Target, a DUF4288 domain-containing protein from Pseudomonadota (possibly a single domain of it): MPLEQHIYEFSLYNSEVRDLIQAGERHNQLDDGWADQRYIQVRAQDEAKAKTEIERRYPERKGYVYSSVIKFDD

Starting nanobody, numbered sequentially along its chain: QVQLQESGGGLVQPGGSLRLSCAASGSISEFDAVGWYRQDPGKGRELVALIYNDGDLDYAGSVKGRFTISRDNAKNTVYLEMSSLKPEDTAVYYCNAEKMLGEGISENFWGQGTQVTVSS

The predicted pose of the binder on its target:
Amino acid sequence: MPLEQHIYEFSLYNSEVRDLIQAGERHNQLDDGWADQRYIQVRAQDEAKAKTEIERRYPERKGYVYSSVIKFDD
Amino acid sequence: QVQLQESGGGLVQPGGSLRLSCAASGSISEFDAVGWYRQDPGKGRELVALIYNDGDLDYAGSVKGRFTISRDNAKNTVYLEMSSLKPEDTAVYYCNAEKMLGEGISENFWGQGTQVTVSS
């Protein structure tokens, strides 16, 4: 049997980018697309592990705001 | 940000056929996979069919032999040909595009959904 993995979809945006775009400016490191919700899927054994993995890439301390998480049926 | 728009849903009798279309606002060849999911009210969203950038296909077991996924890169459009439809196929069908980001992580893009209803 393969390892049990599930797909978790997080919706998130970057508040620093959103604030800058609304002010008519651009973030110096992140693209404008981060002003809008984006949908990032993570394959992991459970939601907590999925969150740990995605936070390494999109940490809340860098302005990322996590709006929801959905587990997909596989 | 690519935008996806589904069309072709509707009401059909059992045994009937429908063709779903998904028009993308940008190039679908830039995605690692494109395809279709479906969702019943109160249930999780489930895979129906995917076509990968290398041409590989993936179908849910419940639709194999009845559904055919294809794409037209020149028109930036993904199709789902549905035949031998059953009441169990009733759902909202969502177009999906996936971009792999590595390490088990991907970005996904979704359409608004189109209703397919199969009733006697």

All structures and binding effects below come from computation, not from measurement.

## Mutant 1: Ser106Thr

Ser106Thr, in the binder's CDR3, reduces predicted binding. Serine and threonine both form a backbone-to-backbone hydrogen bond with Gln41, on a strand of the target, but the neighboring binder residue Ile105 loses its packing against target Val42. Threonine's extra methyl group may nudge this stretch out of its close fit. The starting design remains the incumbent.

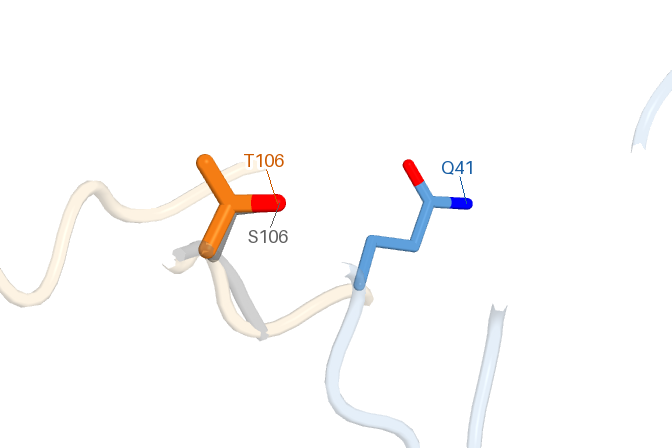
Ser106Thr beside target Gln41, with the old side chain in gray, the new one in orange and target residues in blue. Each close-up shows one of several predicted models, with close polar atoms joined by dashes; the text counts only contacts that most of the models share.

## Mutant 2: Leu101Pro

The CDR3 edit Leu101Pro is predicted to diminish binding sharply. Leucine's backbone hydrogen-bonds to Arg57 on a target helix, whereas the mutant has no reliable binding pose. Proline restricts the backbone and lacks an amide hydrogen, so it may distort the loop.

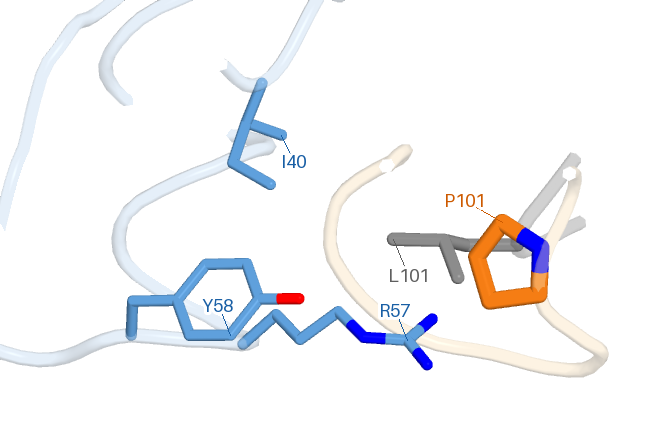
Leu101Pro overlaid on the incumbent's pose, with target Ile40, Arg57 and Tyr58.

## Mutant 3: Glu98Asp

Glu98Asp, near the start of CDR3, is far inferior by the score. The glutamate only grazes target Gln41, yet with aspartate the complex cannot be modelled with confidence. So slight a contact does not explain the loss. Drawing the charge closer to the backbone might unsettle the loop.

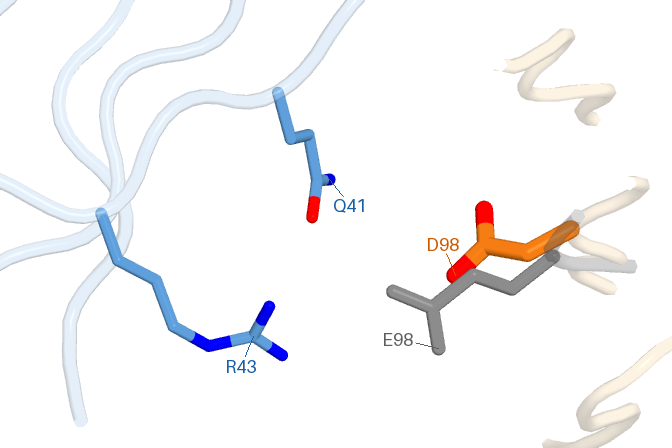
Glu98Asp superimposed on the incumbent's pose, near target Gln41 and Arg43.

## Mutant 4: Glu107Ile

With Glu107Ile in CDR3, predicted binding is greatly reduced. The glutamate forms a salt bridge with target Arg38 and rests against target Ile40. Isoleucine could in principle supply nonpolar contact, but it cannot pair with arginine, and no dependable pose emerges. The charge pair probably helps anchor the loop.

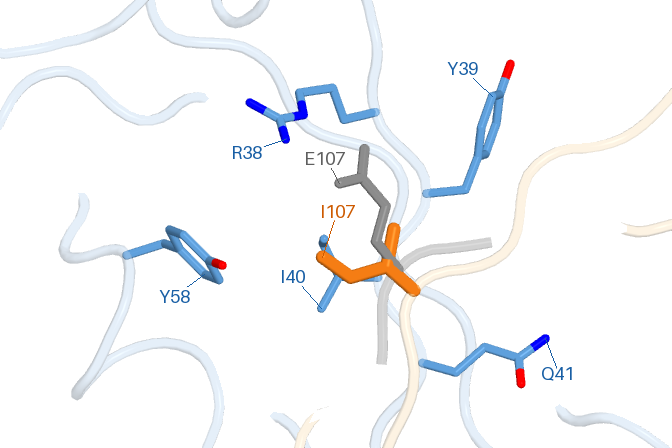
Glu107Ile placed on the incumbent's pose, with target Arg38, Tyr39, Ile40, Gln41 and Tyr58.

## Mutant 5: Leu101Tyr

Leu101Tyr is computed to be highly unfavorable. The incumbent's backbone hydrogen bond to target Arg57 gives way to an uncertain placement of the whole binder. Tyrosine has an ordinary backbone, so its large, rigid ring is the likelier difficulty.

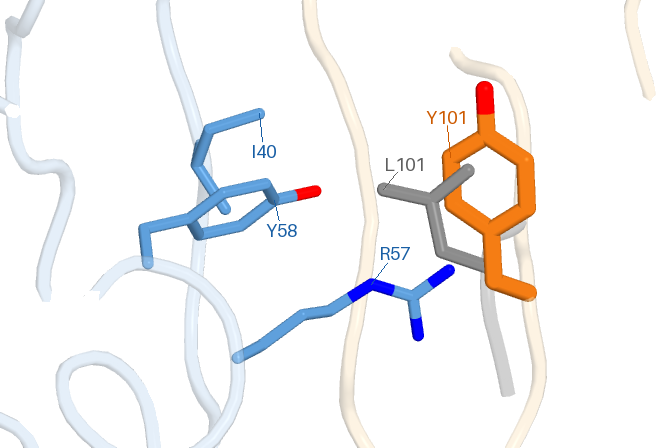
Leu101Tyr overlaid on the incumbent's pose, beside target Ile40, Arg57 and Tyr58.

## Mutant 6: Ser106Ala

Predicted binding is much reduced by Ser106Ala. Alanine could in principle keep serine's backbone bond to target Gln41, but the mutant yields no trustworthy pose. Since threonine costs less, the hydroxyl may help shape CDR3, although the target contacts show no role for it.

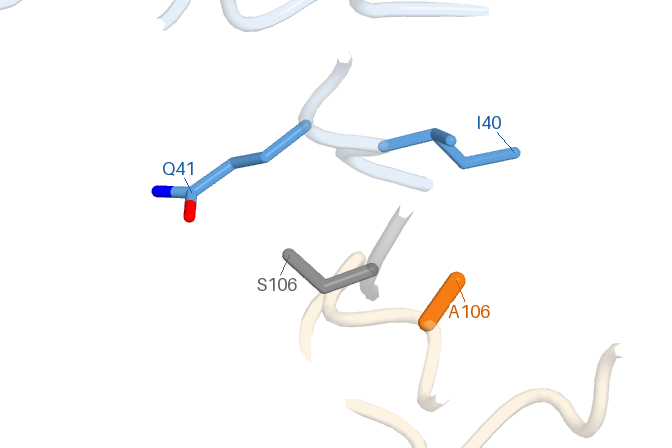
Ser106Ala with target Ile40 and Gln41.

## Mutant 7: Gly104Asn

Gly104Asn, also in CDR3, is predicted to boost binding. Asparagine retains glycine's backbone pairing with target Arg43 and adds packing against that residue, while binder Ile105 gains contact with target Ile40. Asparagine tolerates many of the turn conformations that glycine adopts, so it plausibly adds surface without straining the loop. This mutant becomes the incumbent.

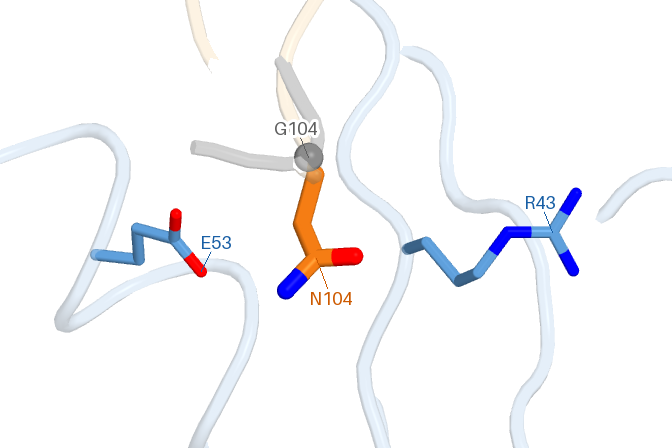
Gly104Asn with target Arg43 and Glu53.

## Mutant 8: Asn108Glu

By the score, the CDR3 edit Asn108Glu is far inferior to the new incumbent. Glutamate keeps the backbone bond to target Tyr39 and the packing against target Gln41, but not the hydrogen bond to Gln41. The binder also shifts, so that its Asn104 no longer packs against target Arg43, nor its Trp110 against Tyr39. A longer, charged side chain seems to fit poorly along this strand.

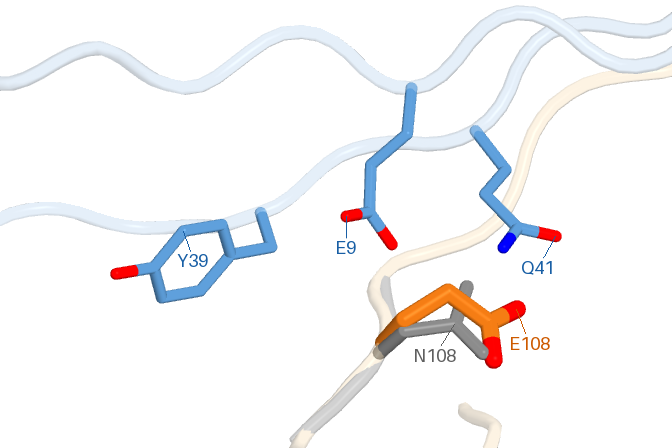
Asn108Glu among target Glu9, Tyr39 and Gln41.

## Mutant 9: Asn104Asp

Asn104Asp leaves predicted binding essentially unchanged. Aspartate makes the same backbone bond and packing contact with target Arg43, and no salt bridge appears despite the opposite charges. Shape seems to matter more than charge here. The incumbent keeps Asn104.

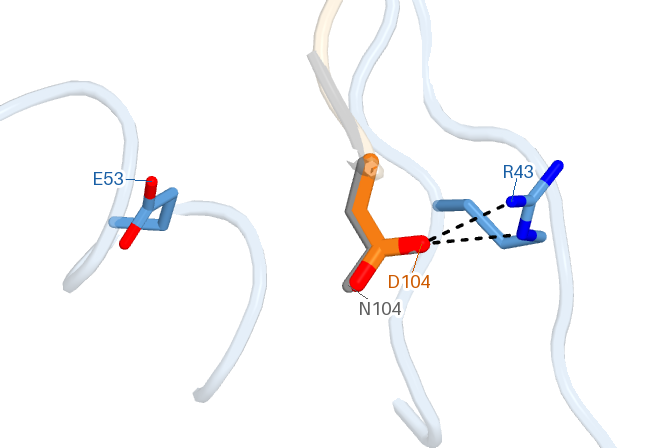
Asn104Asp near target Arg43 and Glu53.

## Mutant 10: Glu98Met

Predicted binding is improved by Glu98Met. Glutamate brushes target Gln41, while methionine makes no persistent target contact. Elsewhere, the binder's framework Arg45 gains a backbone-to-backbone hydrogen bond with target Asp73, its Trp110 gains packing against target Glu9, and its Asn108 loses the hydrogen bond to Gln41.

The benefit appears indirect. Given the aspartate result, a long, uncharged side chain may support the base of CDR3 better than an acid. The new incumbent carries Gly104Asn/Glu98Met.

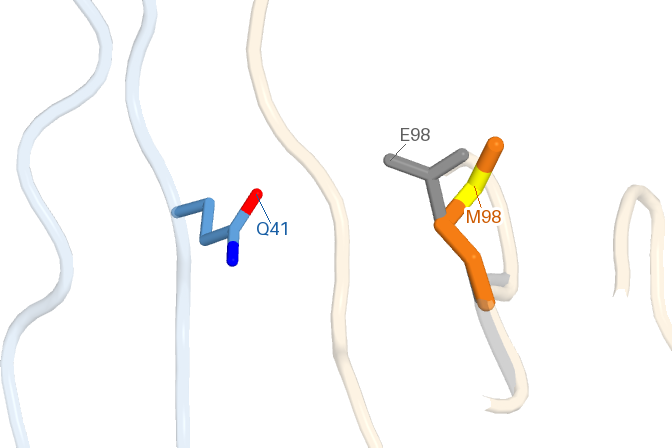
Glu98Met with target Gln41.

## Mutant 11: Leu101Glu

Leu101Glu is computed to be strongly unfavorable. In the current incumbent, leucine lies lightly against target Ile40, Arg57 and Tyr58; with glutamate, no convincing pose is found. The nearby arginine does not rescue the acid, perhaps because the rest of this patch is largely nonpolar.

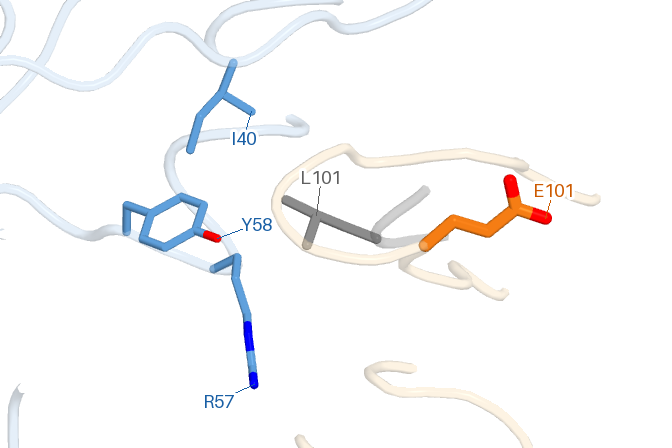
Leu101Glu beside target Ile40, Arg57 and Tyr58.

## Mutant 12: Glu107Ala

Glu107Ala is predicted to diminish binding severely. Alanine removes the carboxylate that pairs with target Arg38 and most of the side chain that lies against target Ile40, and the docking becomes uncertain. Small and bulky nonpolar replacements both fare badly, which points to the salt bridge as the important feature.

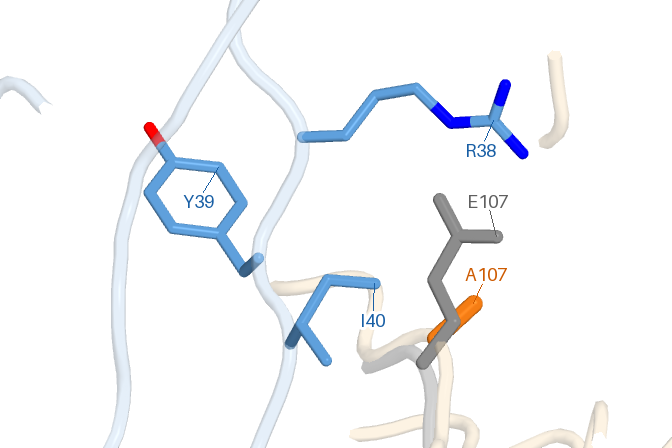
Glu107Ala superimposed on the incumbent's pose, with target Arg38, Tyr39 and Ile40.

## Mutant 13: Leu101Phe

For Leu101Phe, predicted binding is steeply reduced. Of leucine's light contacts with target Ile40, Arg57 and Tyr58, phenylalanine keeps only the one with Arg57. Binder Ile105 also loses its packing against target Ile40 and Val42, and binder Trp110 against target Tyr39. Being nonpolar is apparently not enough, and the ring may displace the loop.

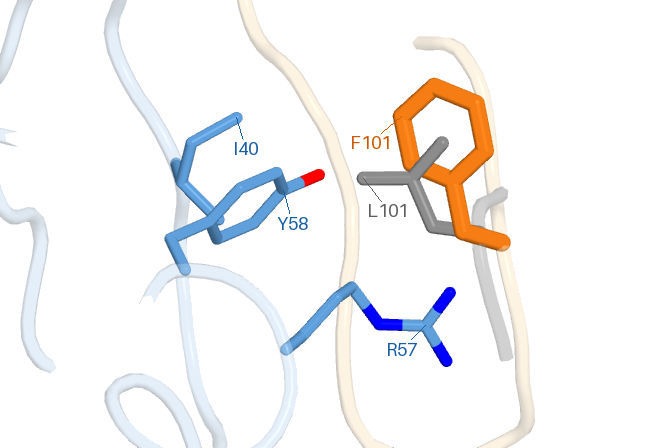
Leu101Phe with target Ile40, Arg57 and Tyr58.

## Mutant 14: Leu101Tyr

Leu101Tyr, now made on the Gly104Asn/Glu98Met incumbent, is far inferior by the score. This time there is a pose, in which tyrosine trades leucine's glancing contacts for a hydrogen bond to target Arg38. Binder Ile105 gains packing against target Glu53 but loses it against Ile40, and the backbone bond between binder Arg45 and target Asp73 disappears. The new contacts apparently do not repay the disturbance.

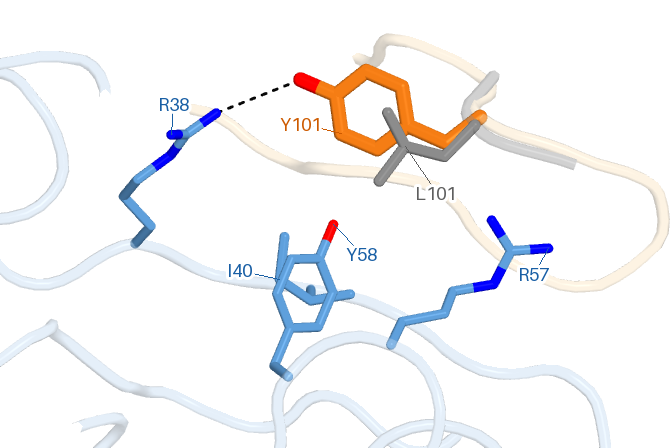
Leu101Tyr among target Arg38, Ile40, Arg57 and Tyr58.

## Mutant 15: Ile105Asn

The CDR3 edit Ile105Asn is computed to be very unfavorable. Isoleucine sits against the target's Ile40 and Val42, whereas asparagine gives up that packing and hydrogen-bonds to Glu53 on the target helix. An exposed polar bond, which must compete with water, is probably a poor exchange for covering nonpolar side chains.

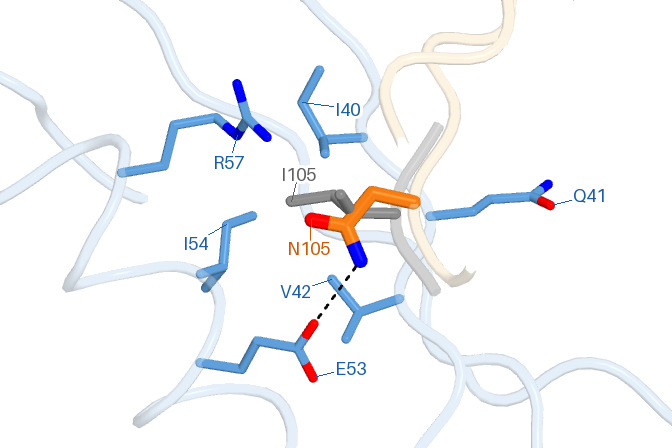
Ile105Asn with target Ile40, Gln41, Val42, Glu53, Ile54 and Arg57.

## Mutant 16: Leu101Arg

With Leu101Arg, predicted binding is heavily reduced. Leucine's light contact with target Ile40, Arg57 and Tyr58 is replaced by a complex too uncertain to interpret. Repulsion from target Arg38 and Arg57 may contribute, but acidic, aromatic and proline replacements also fare badly. A need for leucine's size and shape fits the whole series better, though its sparse contacts do not establish this.

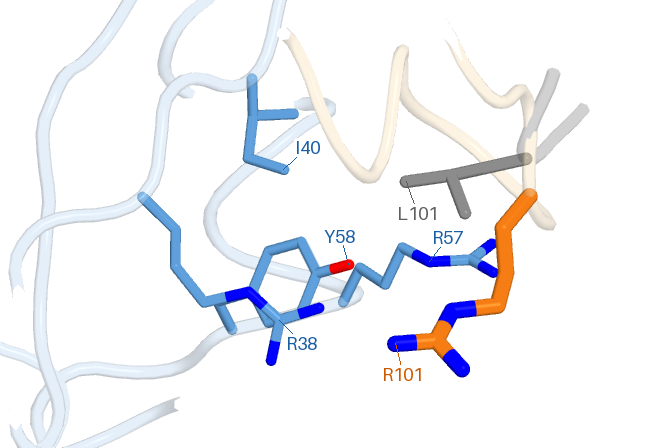
Leu101Arg overlaid on the incumbent's pose, with target Arg38, Ile40, Arg57 and Tyr58.

## The resulting design

The best design overall carries Gly104Asn/Glu98Met. It is far superior to the starting nanobody by the score, and its interface is predicted with confidence.

Final sequence: QVQLQESGGGLVQPGGSLRLSCAASGSISEFDAVGWYRQDPGKGRELVALIYNDGDLDYAGSVKGRFTISRDNAKNTVYLEMSSLKPEDTAVYYCNAMKMLGENISENFWGQGTQVTVSS

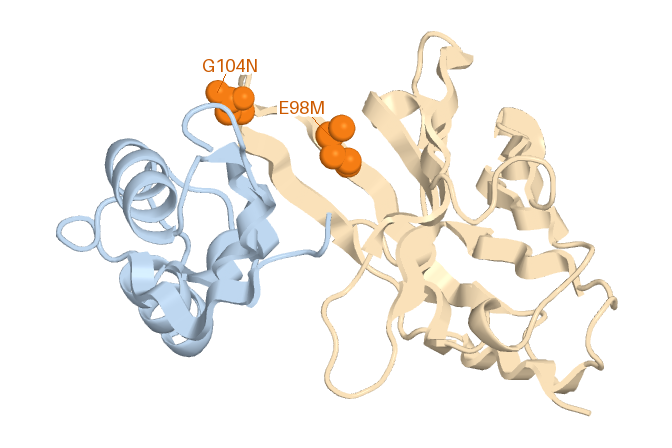
The whole final complex, with the target in pale blue, the binder in pale orange and the side chains that differ from the start as orange spheres.

## What this target wants from a binder

The predictions favor a CDR3 that runs along the target strand from Arg38 to Arg43, with binder positions 104, 106 and 108 pairing through their backbones with target Arg43, Gln41 and Tyr39. Their side chains still matter. Asparagine or aspartate suits 104, serine is preferred to threonine and especially alanine at 106, and asparagine is preferred to glutamate at 108. Between them, the models favor nonpolar isoleucine at 105, over target Ile40 and Val42, and glutamate at 107, paired with target Arg38.

The framework completes the modelled interface, although none of these positions is varied. Binder Tyr37, Arg45 and Trp110 gather around target Phe72. Arg45 also bonds to the backbone of target Asp73, and Trp110 engages target Glu9 and Tyr39.

Positions with little target contact count too: the predictions favor methionine over either acid at 98, and leucine over every replacement tried at 101. They argue against rings or charges at 101, a polar residue at 105, loss of the acid at 107, and new hydrogen bonds that come at the expense of existing packing.